How does a small protein grip a surface that is both greasy and charged? The site on UPF0102 protein AUC69_00115, from Alphaproteobacteria, posed that problem: a helix mixing arginines with hydrophobic side chains, beside a loop bearing two tryptophans.

The target sequence was: MRAARTRAYRRGVFAERLAAALFRLKGYAIVARRYKTPVGEIDLVALRNRSLAFVEVKRRKSQDDAAWTLPTRQRRRIVRAAQYWLASHPEFAGYDMRFDVVLTAPWTWPRHLENAFPV

The starting design, a helical minibinder of 71 residues, was: SIVREQIYGLLDYFARVIRRAAKVNGGLADILSVLRDYIYEQAAGTDDEDELRARKSFLQRLIEVVEEILQ

Structure prediction before any mutation:
Amino acid sequence: MRAARTRAYRRGVFAERLAAALFRLKGYAIVARRYKTPVGEIDLVALRNRSLAFVEVKRRKSQDDAAWTLPTRQRRRIVRAAQYWLASHPEFAGYDMRFDVVLTAPWTWPRHLENAFPV
Amino acid sequence: SIVREQIYGLLDYFARVIRRAAKVNGGLADILSVLRDYIYEQAAGTDDEDELRARKSFLQRLIEVVEEILQ
């Protein structure tokens, strides 16, 4: 049904668009969204001051104070996807590279974790 | 519900804030418009007062953050 399908679609779109809005409010340019590579999809690529943030948007049931985790295998995939993106965009060669996470939960303010994991 | 009506009033105000944002950053305004439409539909789609209060609080925070940037 249109309403049920729209709700499911919009739940995913809402989290990603909220993350994009946050980055724009912080002065980033969004240079790619939902970028597909052979090794996975990058949720957002954001640029500020010759630094690229490769952003994973993680939806959670609630925002709690406990630590979040990203499995080592998924971290490696995100890094490889970012390397693929950079290889496809030589104009950004030499830019600094950073991996960020945005934690979202229904109707709570998202948490932006800068440099959420090292390369 | 009184909370739902308050959300609708905030969404009308937010439409004016978004128009101000469009003068500075059209890409931001487009994203904010999608968020506004979604919040409107979610307020219409529930009668749970705790959910409505959470949506209202989120909307108030969103408007506050946007207005700080526009100052």

Every structure and outcome here was computed, with binding judged from a model's score for the interface and never measured. Each step mutated the best design so far, which we will call the parent.

## Step 1: R61L/V66I

We begin on the binder's third helix with R61L/V66I, which ranked far worse than the starting design. Arg61 had rested against target Trp109, and Val66 against target Leu25. Both replacements were hydrophobic, seemingly reasonable for such partners, but the variant could not be placed reliably, so the cause stayed unclear.

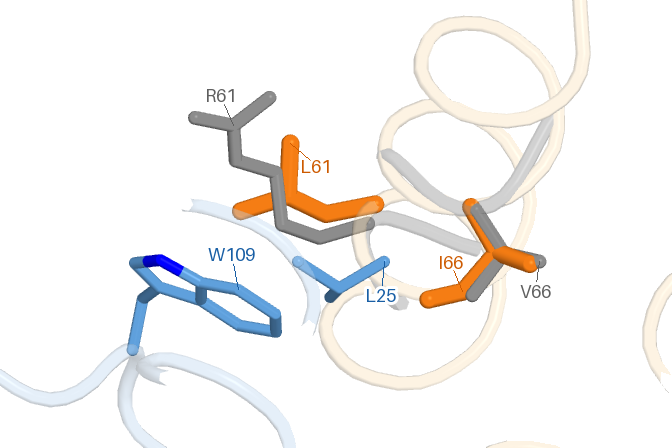
R61L/V66I overlaid on the parent's pose, with old side chains in gray, new ones in orange, and target Leu25 and Trp109 in blue. Only one of the repeated predictions is pictured each time, with dashes for its possible hydrogen bonds; the text goes by what most predictions agree on, which may be fewer bonds.

## Step 2: R55K/L62K

With R55K/L62K, predicted affinity was far lower. The parent's Arg55 had lain against target Trp107, and its Leu62 against Trp109; the variant had no trustworthy binding mode. Putting a charge into a hydrophobic contact at 62 was plausibly costly, though the mutations were not separated.

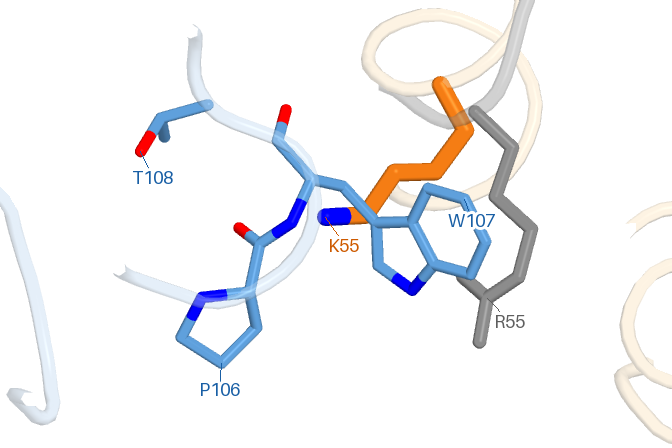
R55K overlaid on the parent's pose, near target Pro106, Trp107 and Thr108.

## Step 3: L62I/V66E

L62I/V66E underperformed badly in silico. It changed the branching of the side chain facing target Trp109 and put a carboxylate where valine had met target Leu25. Either could have disturbed this nonpolar patch, but no dependable complex emerged to tell us.

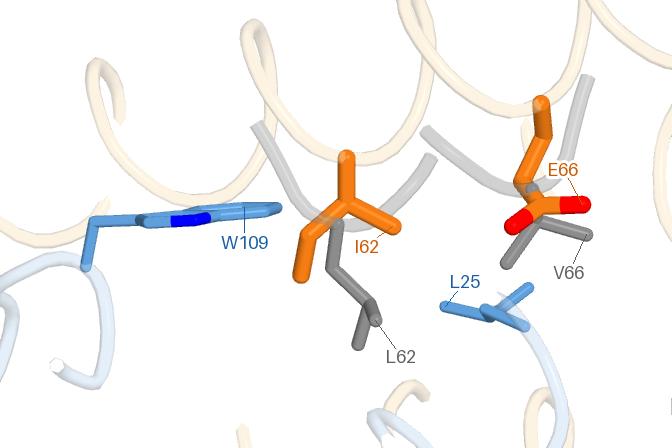
L62I/V66E with target Leu25 and Trp109.

## Step 4: L32H/R61K

The pair L32H/R61K was inferior by the score. Lys61 still met target Trp109, whereas His32, on the second helix, lost leucine's faint touch on target Ala21. The binder also shifted: its Asp30 gained a salt bridge to target Arg24, while its Leu28 left target Ala21 and its Ile31 left Arg17 and Ala20. The new contacts apparently did not repay the lost packing.

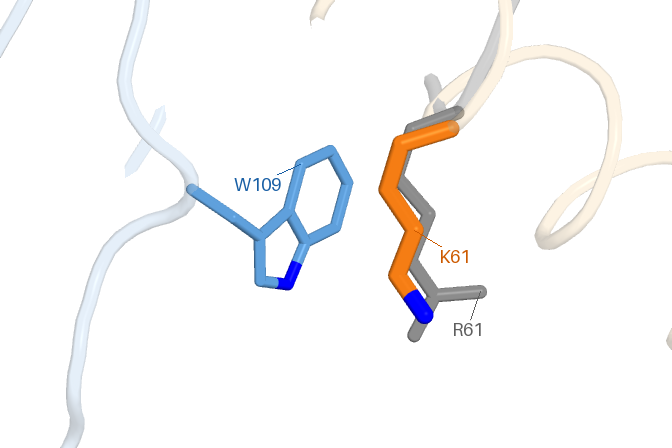
R61K beside target Trp109.

## Step 5: I31V

I31V ranked about level with the parent and was not kept. Ile31 had spanned target Arg17, Ala20, Ala21 and Arg24; the shorter valine reached only Arg17 and Ala21. This suggested that hydrophobic contact with Ala20 and Arg24 was worth little here.

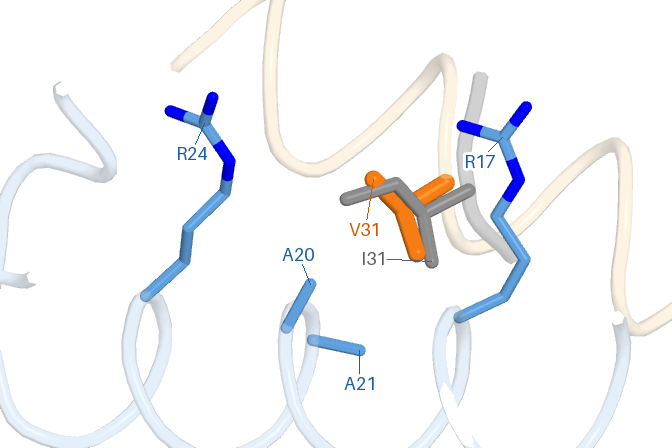
I31V among target Arg17, Ala20, Ala21 and Arg24.

## Step 6: L35Q

The single mutation L35Q was expected to reduce affinity sharply. Leu35 had nestled among target Phe14, Arg17 and Leu18, and with glutamine the binder found no convincing placement. An amide gives up hydrogen bonds to water when buried, and these largely nonpolar surroundings probably offered too little in return.

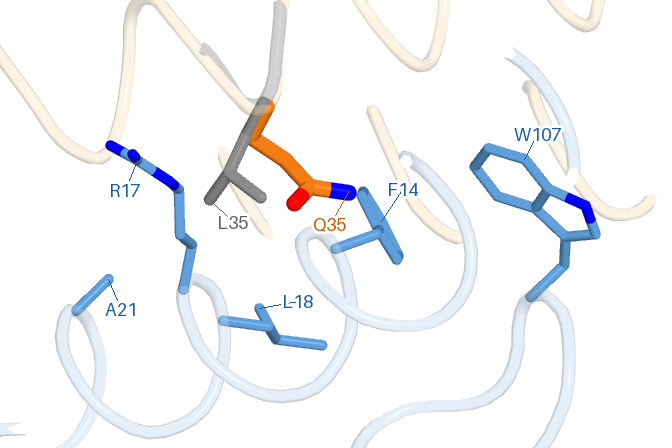
L35Q overlaid on the parent's pose, with target Phe14, Arg17, Leu18, Ala21 and Trp107.

## Step 7: R61K

On its own, R61K left predicted affinity essentially unchanged, and the starting design remained the parent. Lysine lay against target Trp109 as arginine had, both offering a long chain with a positive tip. That pointed to L32H, alone or in combination, as the likely trouble in step 4.

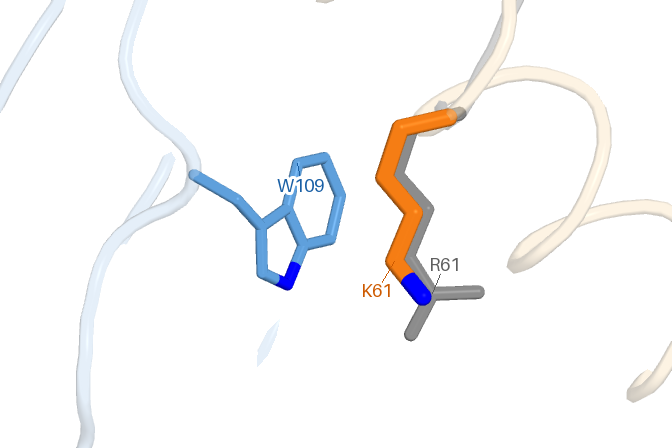
R61K against target Trp109.

## Step 8: R19E/R55I

R19E/R55I outperformed the parent in silico by a wide margin, and both mutations were carried forward. Position 19, on the binder's first helix, made no steady target contact before or after. Ile55 kept arginine's contact with target Trp107, while binder Ala54 now joined it and binder Ile39 reached target Phe14.

A compact hydrophobic side chain may have let the helices settle around these aromatic rings. But Glu19 could have helped indirectly, through the fold or by making the binder more negative opposite an arginine-rich site, so the credit belonged to the pair.

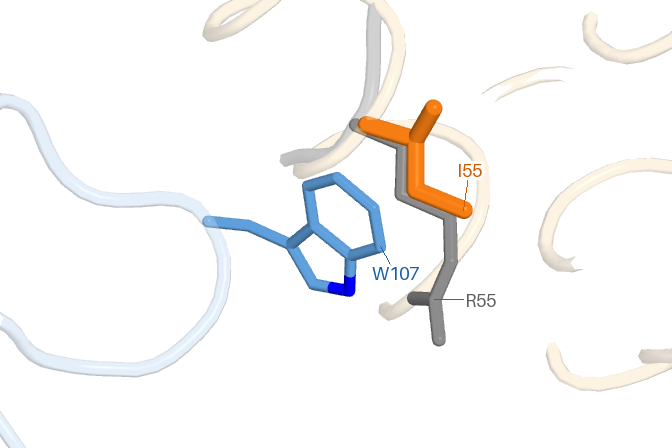
R55I beside target Trp107.

## Step 9: I31A/F58I

Against the new parent, I31A/F58I ranked worse. Ala31 merely grazed target Ala21 and Arg24, where isoleucine had packed. Ile58 held the target loop from Trp107 to Trp109, but lost phenylalanine's reach to Phe14 and Leu18. Binder Glu51 gained a salt bridge to target Arg7, yet that apparently could not offset shrinking both side chains.

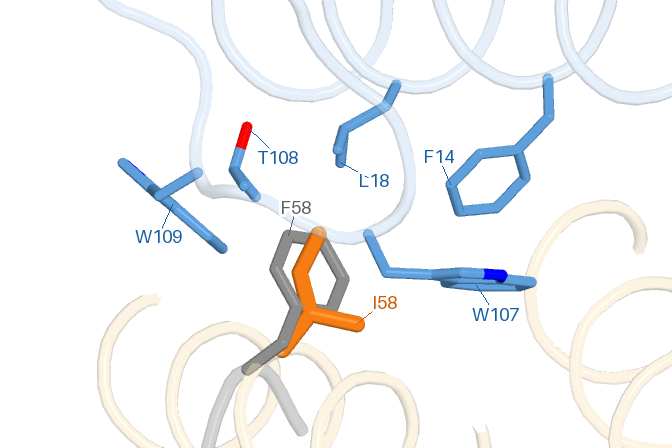
F58I with target Phe14, Leu18, Trp107, Thr108 and Trp109.

## Step 10: I31E/I55Y

I31E/I55Y was roughly tied with the parent by the score and was set aside. Where isoleucine had offered only packing, Glu31 formed salt bridges with target Arg17, Arg24 and Arg33. Tyr55 stayed on target Trp107, but the contacts that binder Ile39 and Ala54 had gained in step 8 vanished. A gain and a loss may have cancelled.

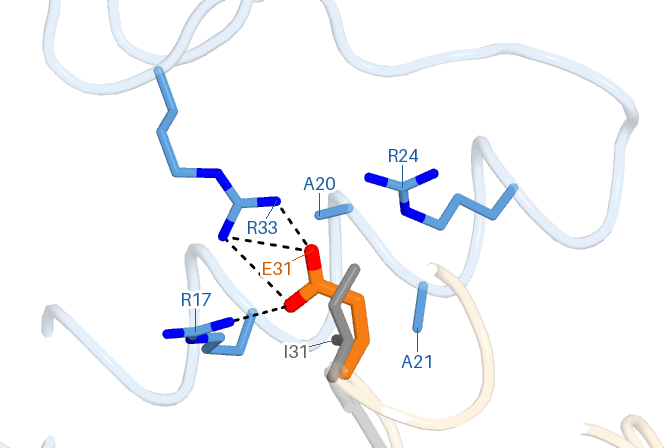
I31E among target Arg17, Ala20, Ala21, Arg24 and Arg33.

## Step 11: I31D

Predicted affinity was higher with I31D, and this variant became the parent. Asp31 kept isoleucine's contact with target Ala21 and made salt bridges to Arg17, Arg24 and Arg33, while binder Val34 picked up Arg17. Notice that a hydrophobic residue had been sitting beside a cluster of positive charges. A short carboxylate seemed to complement that cluster better.

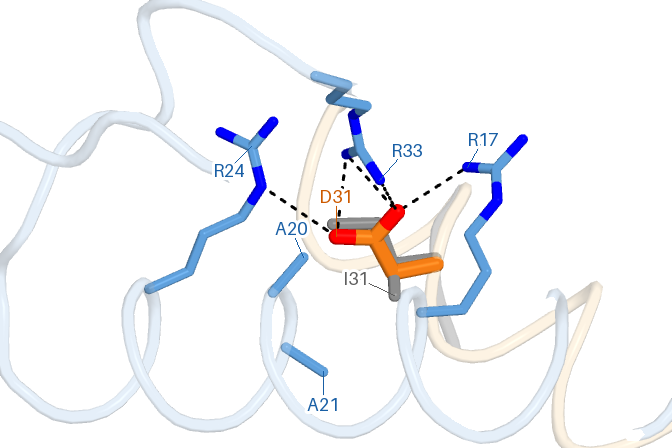
I31D among target Arg17, Ala20, Ala21, Arg24 and Arg33.

## Step 12: A21V/L35Q

Next came A21V/L35Q, which underperformed in silico. The binder's own position 21 had no lasting target contact as either residue. Gln35 touched target Phe14 and Leu18 and hydrogen-bonded to the Phe14 backbone, but lost Arg17, and binder Ile39 slipped off Phe14. Given step 6, glutamine was the likelier cause, despite its hydrogen bond.

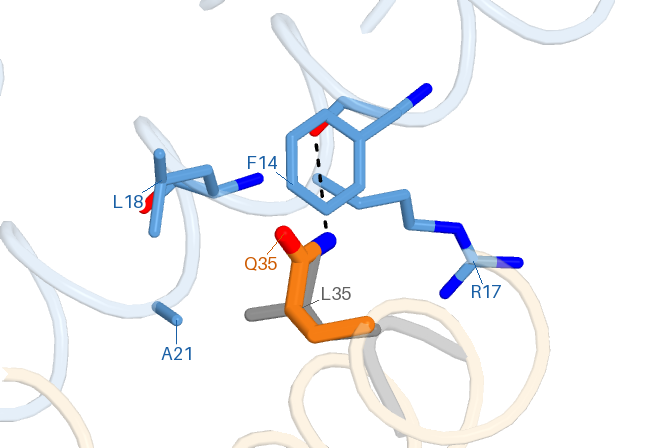
L35Q with target Phe14, Arg17, Leu18 and Ala21.

## Step 13: R61K

Tried on the current parent, R61K again ranked about the same and was not adopted. The contact with target Trp109 persisted, so the two basic residues looked interchangeable in both backgrounds.

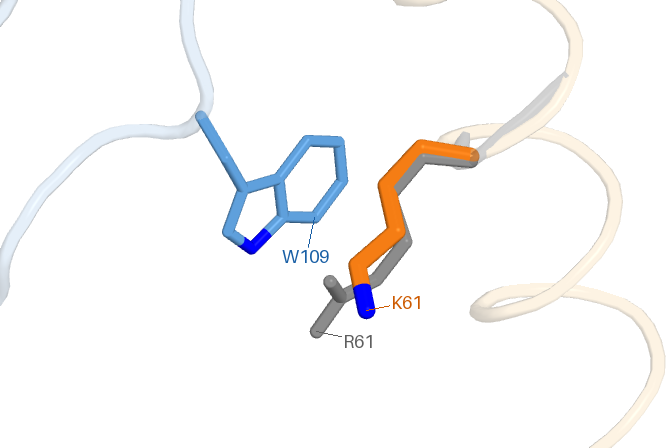
R61K next to target Trp109.

## Step 14: L32M/R61M

L32M/R61M was expected neither to enhance nor to reduce affinity appreciably, and the parent stood. Met32 lost leucine's marginal contact with target Ala21, and binder Glu51 lost a hydrogen bond to target Trp107. Uncharged Met61 still leaned on target Trp109, suggesting that a long, flexible chain could serve there without a positive tip.

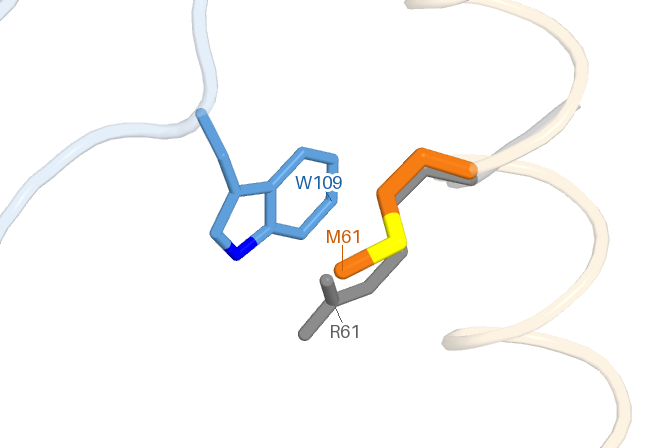
R61M beside target Trp109.

## Step 15: G27E

G27E made no real difference to the ranking and was dropped. Glycine had only brushed target Arg24, whereas Glu27 lay along it and formed a salt bridge. Why no gain? Perhaps Arg24, already paired with binder Asp31, had little to offer another carboxylate.

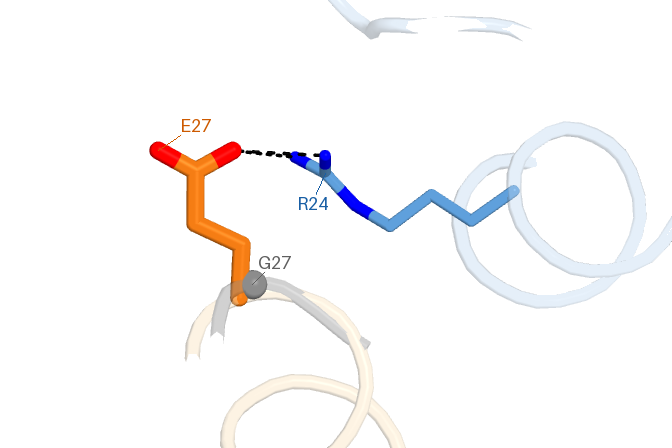
G27E beside target Arg24.

## Step 16: Y38I

With Y38I, predicted affinity held about steady, and tyrosine stayed. Ile38 kept the contacts with target Arg10 and Phe14 but no longer reached Trp107. The aromatic ring appeared dispensable, possibly because other binder residues also covered that tryptophan.

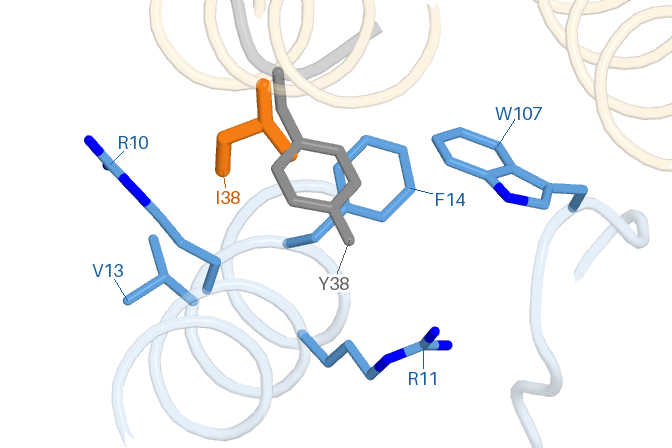
Y38I with target Arg10, Arg11, Val13, Phe14 and Trp107.

## Step 17: G27L

G27L performed much like the parent in silico and did not replace it. Leucine turned glycine's glancing contact with target Arg24 into real packing. Since neither an acidic nor a greasy side chain helped, position 27 looked peripheral.

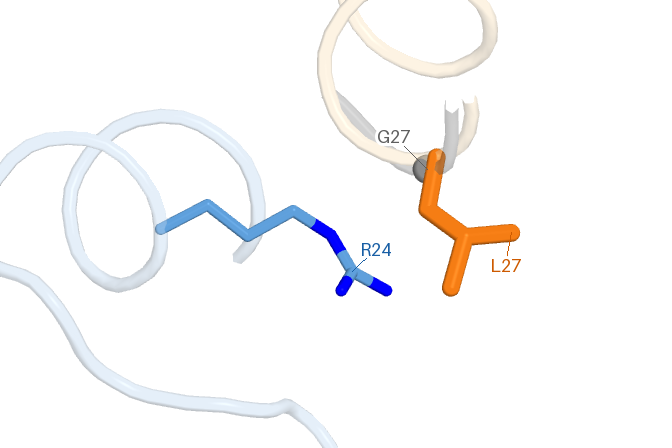
G27L beside target Arg24.

## Step 18: L28F/L35Y

By the score, L28F/L35Y was inferior to the parent. Phe28 kept leucine's target partners, Ala21, Arg24 and Leu25, while Tyr35 kept Phe14 and Leu18 but lost Arg17. New contacts appeared, including a hydrogen bond from binder Asn25 to target Arg24, but binder Ile39 and Phe58 both came off target Phe14, and Tyr38 off target Arg10. The added bulk may have crowded out these neighbours, though neither mutation was tested alone.

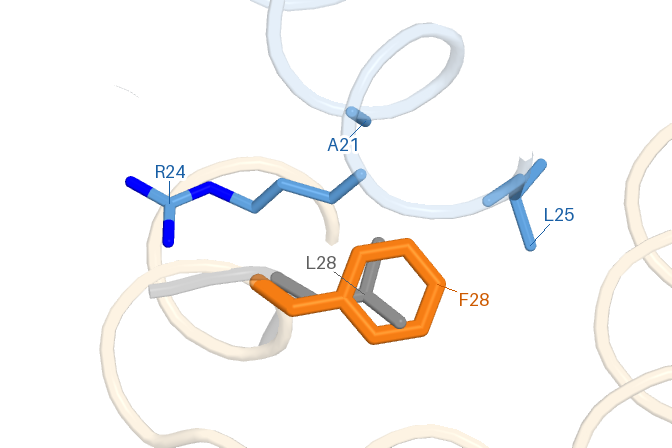
L28F with target Ala21, Arg24 and Leu25.

## Step 19: A54V

A54V ranked on a par with the parent and was not retained. Valine met target Trp107 just as alanine had, while binder Glu51 lost its hydrogen bond to that residue. The extra methyl groups bought nothing evident.

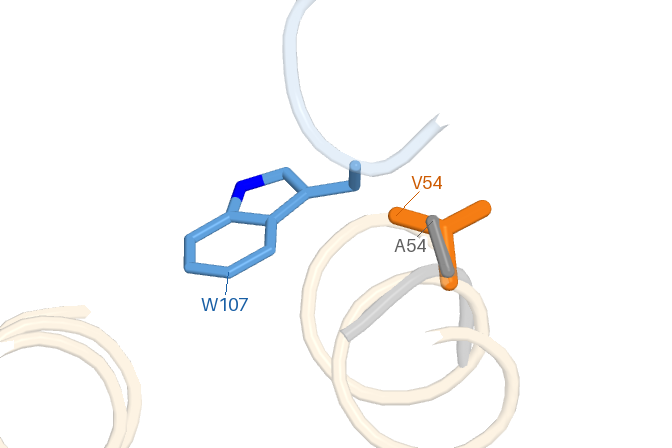
A54V beside target Trp107.

## What this target asked of a binder

The best design carried R19E/I31D/R55I and ranked far better than the start, with a confidently predicted interface.

Its sequence was: SIVREQIYGLLDYFARVIERAAKVNGGLADDLSVLRDYIYEQAAGTDDEDELRAIKSFLQRLIEVVEEILQ

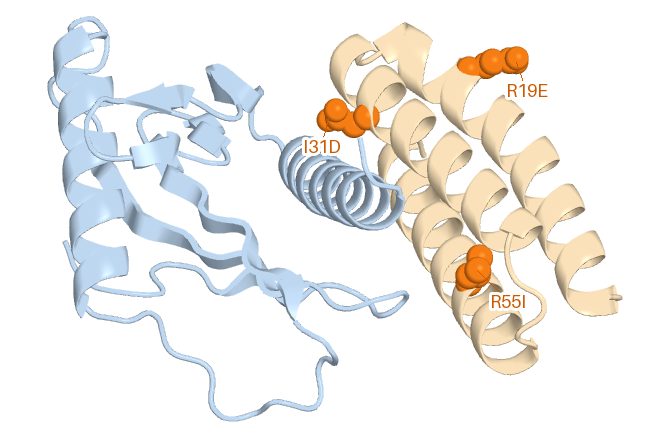
The final complex, with the target in pale blue, the binder in pale orange, and the side chains of R19E/I31D/R55I as orange spheres.

So what should we take away? The predictions favored a hydrophobic centre with an acidic residue beside it. On the binder's second helix, that meant leucine at 35 against target Phe14 and Leu18, and aspartate at 31 facing target Arg17, Arg24 and Arg33. On the third, it meant Phe58 linking the target's helix and loop, isoleucine at 55 on target Trp107 (introduced together with Glu19), and nonpolar Leu62 and Val66 on target Trp109 and Leu25.

The predictions disfavored glutamine at 35. They also went against paired mutations that put charge at 62 or 66, shrank 31 and 58, made 28 and 35 aromatic, or brought histidine to 32, and even against the hydrophobic R61L/V66I. Binder positions 27, 38 and 54 tolerated the changes tried, and 61 accepted lysine or methionine, all without predicted benefit. Extra contacts alone did not raise predicted affinity; the favored design set a carboxylate into the arginine cluster and kept well-fitted nonpolar side chains around the aromatic rings.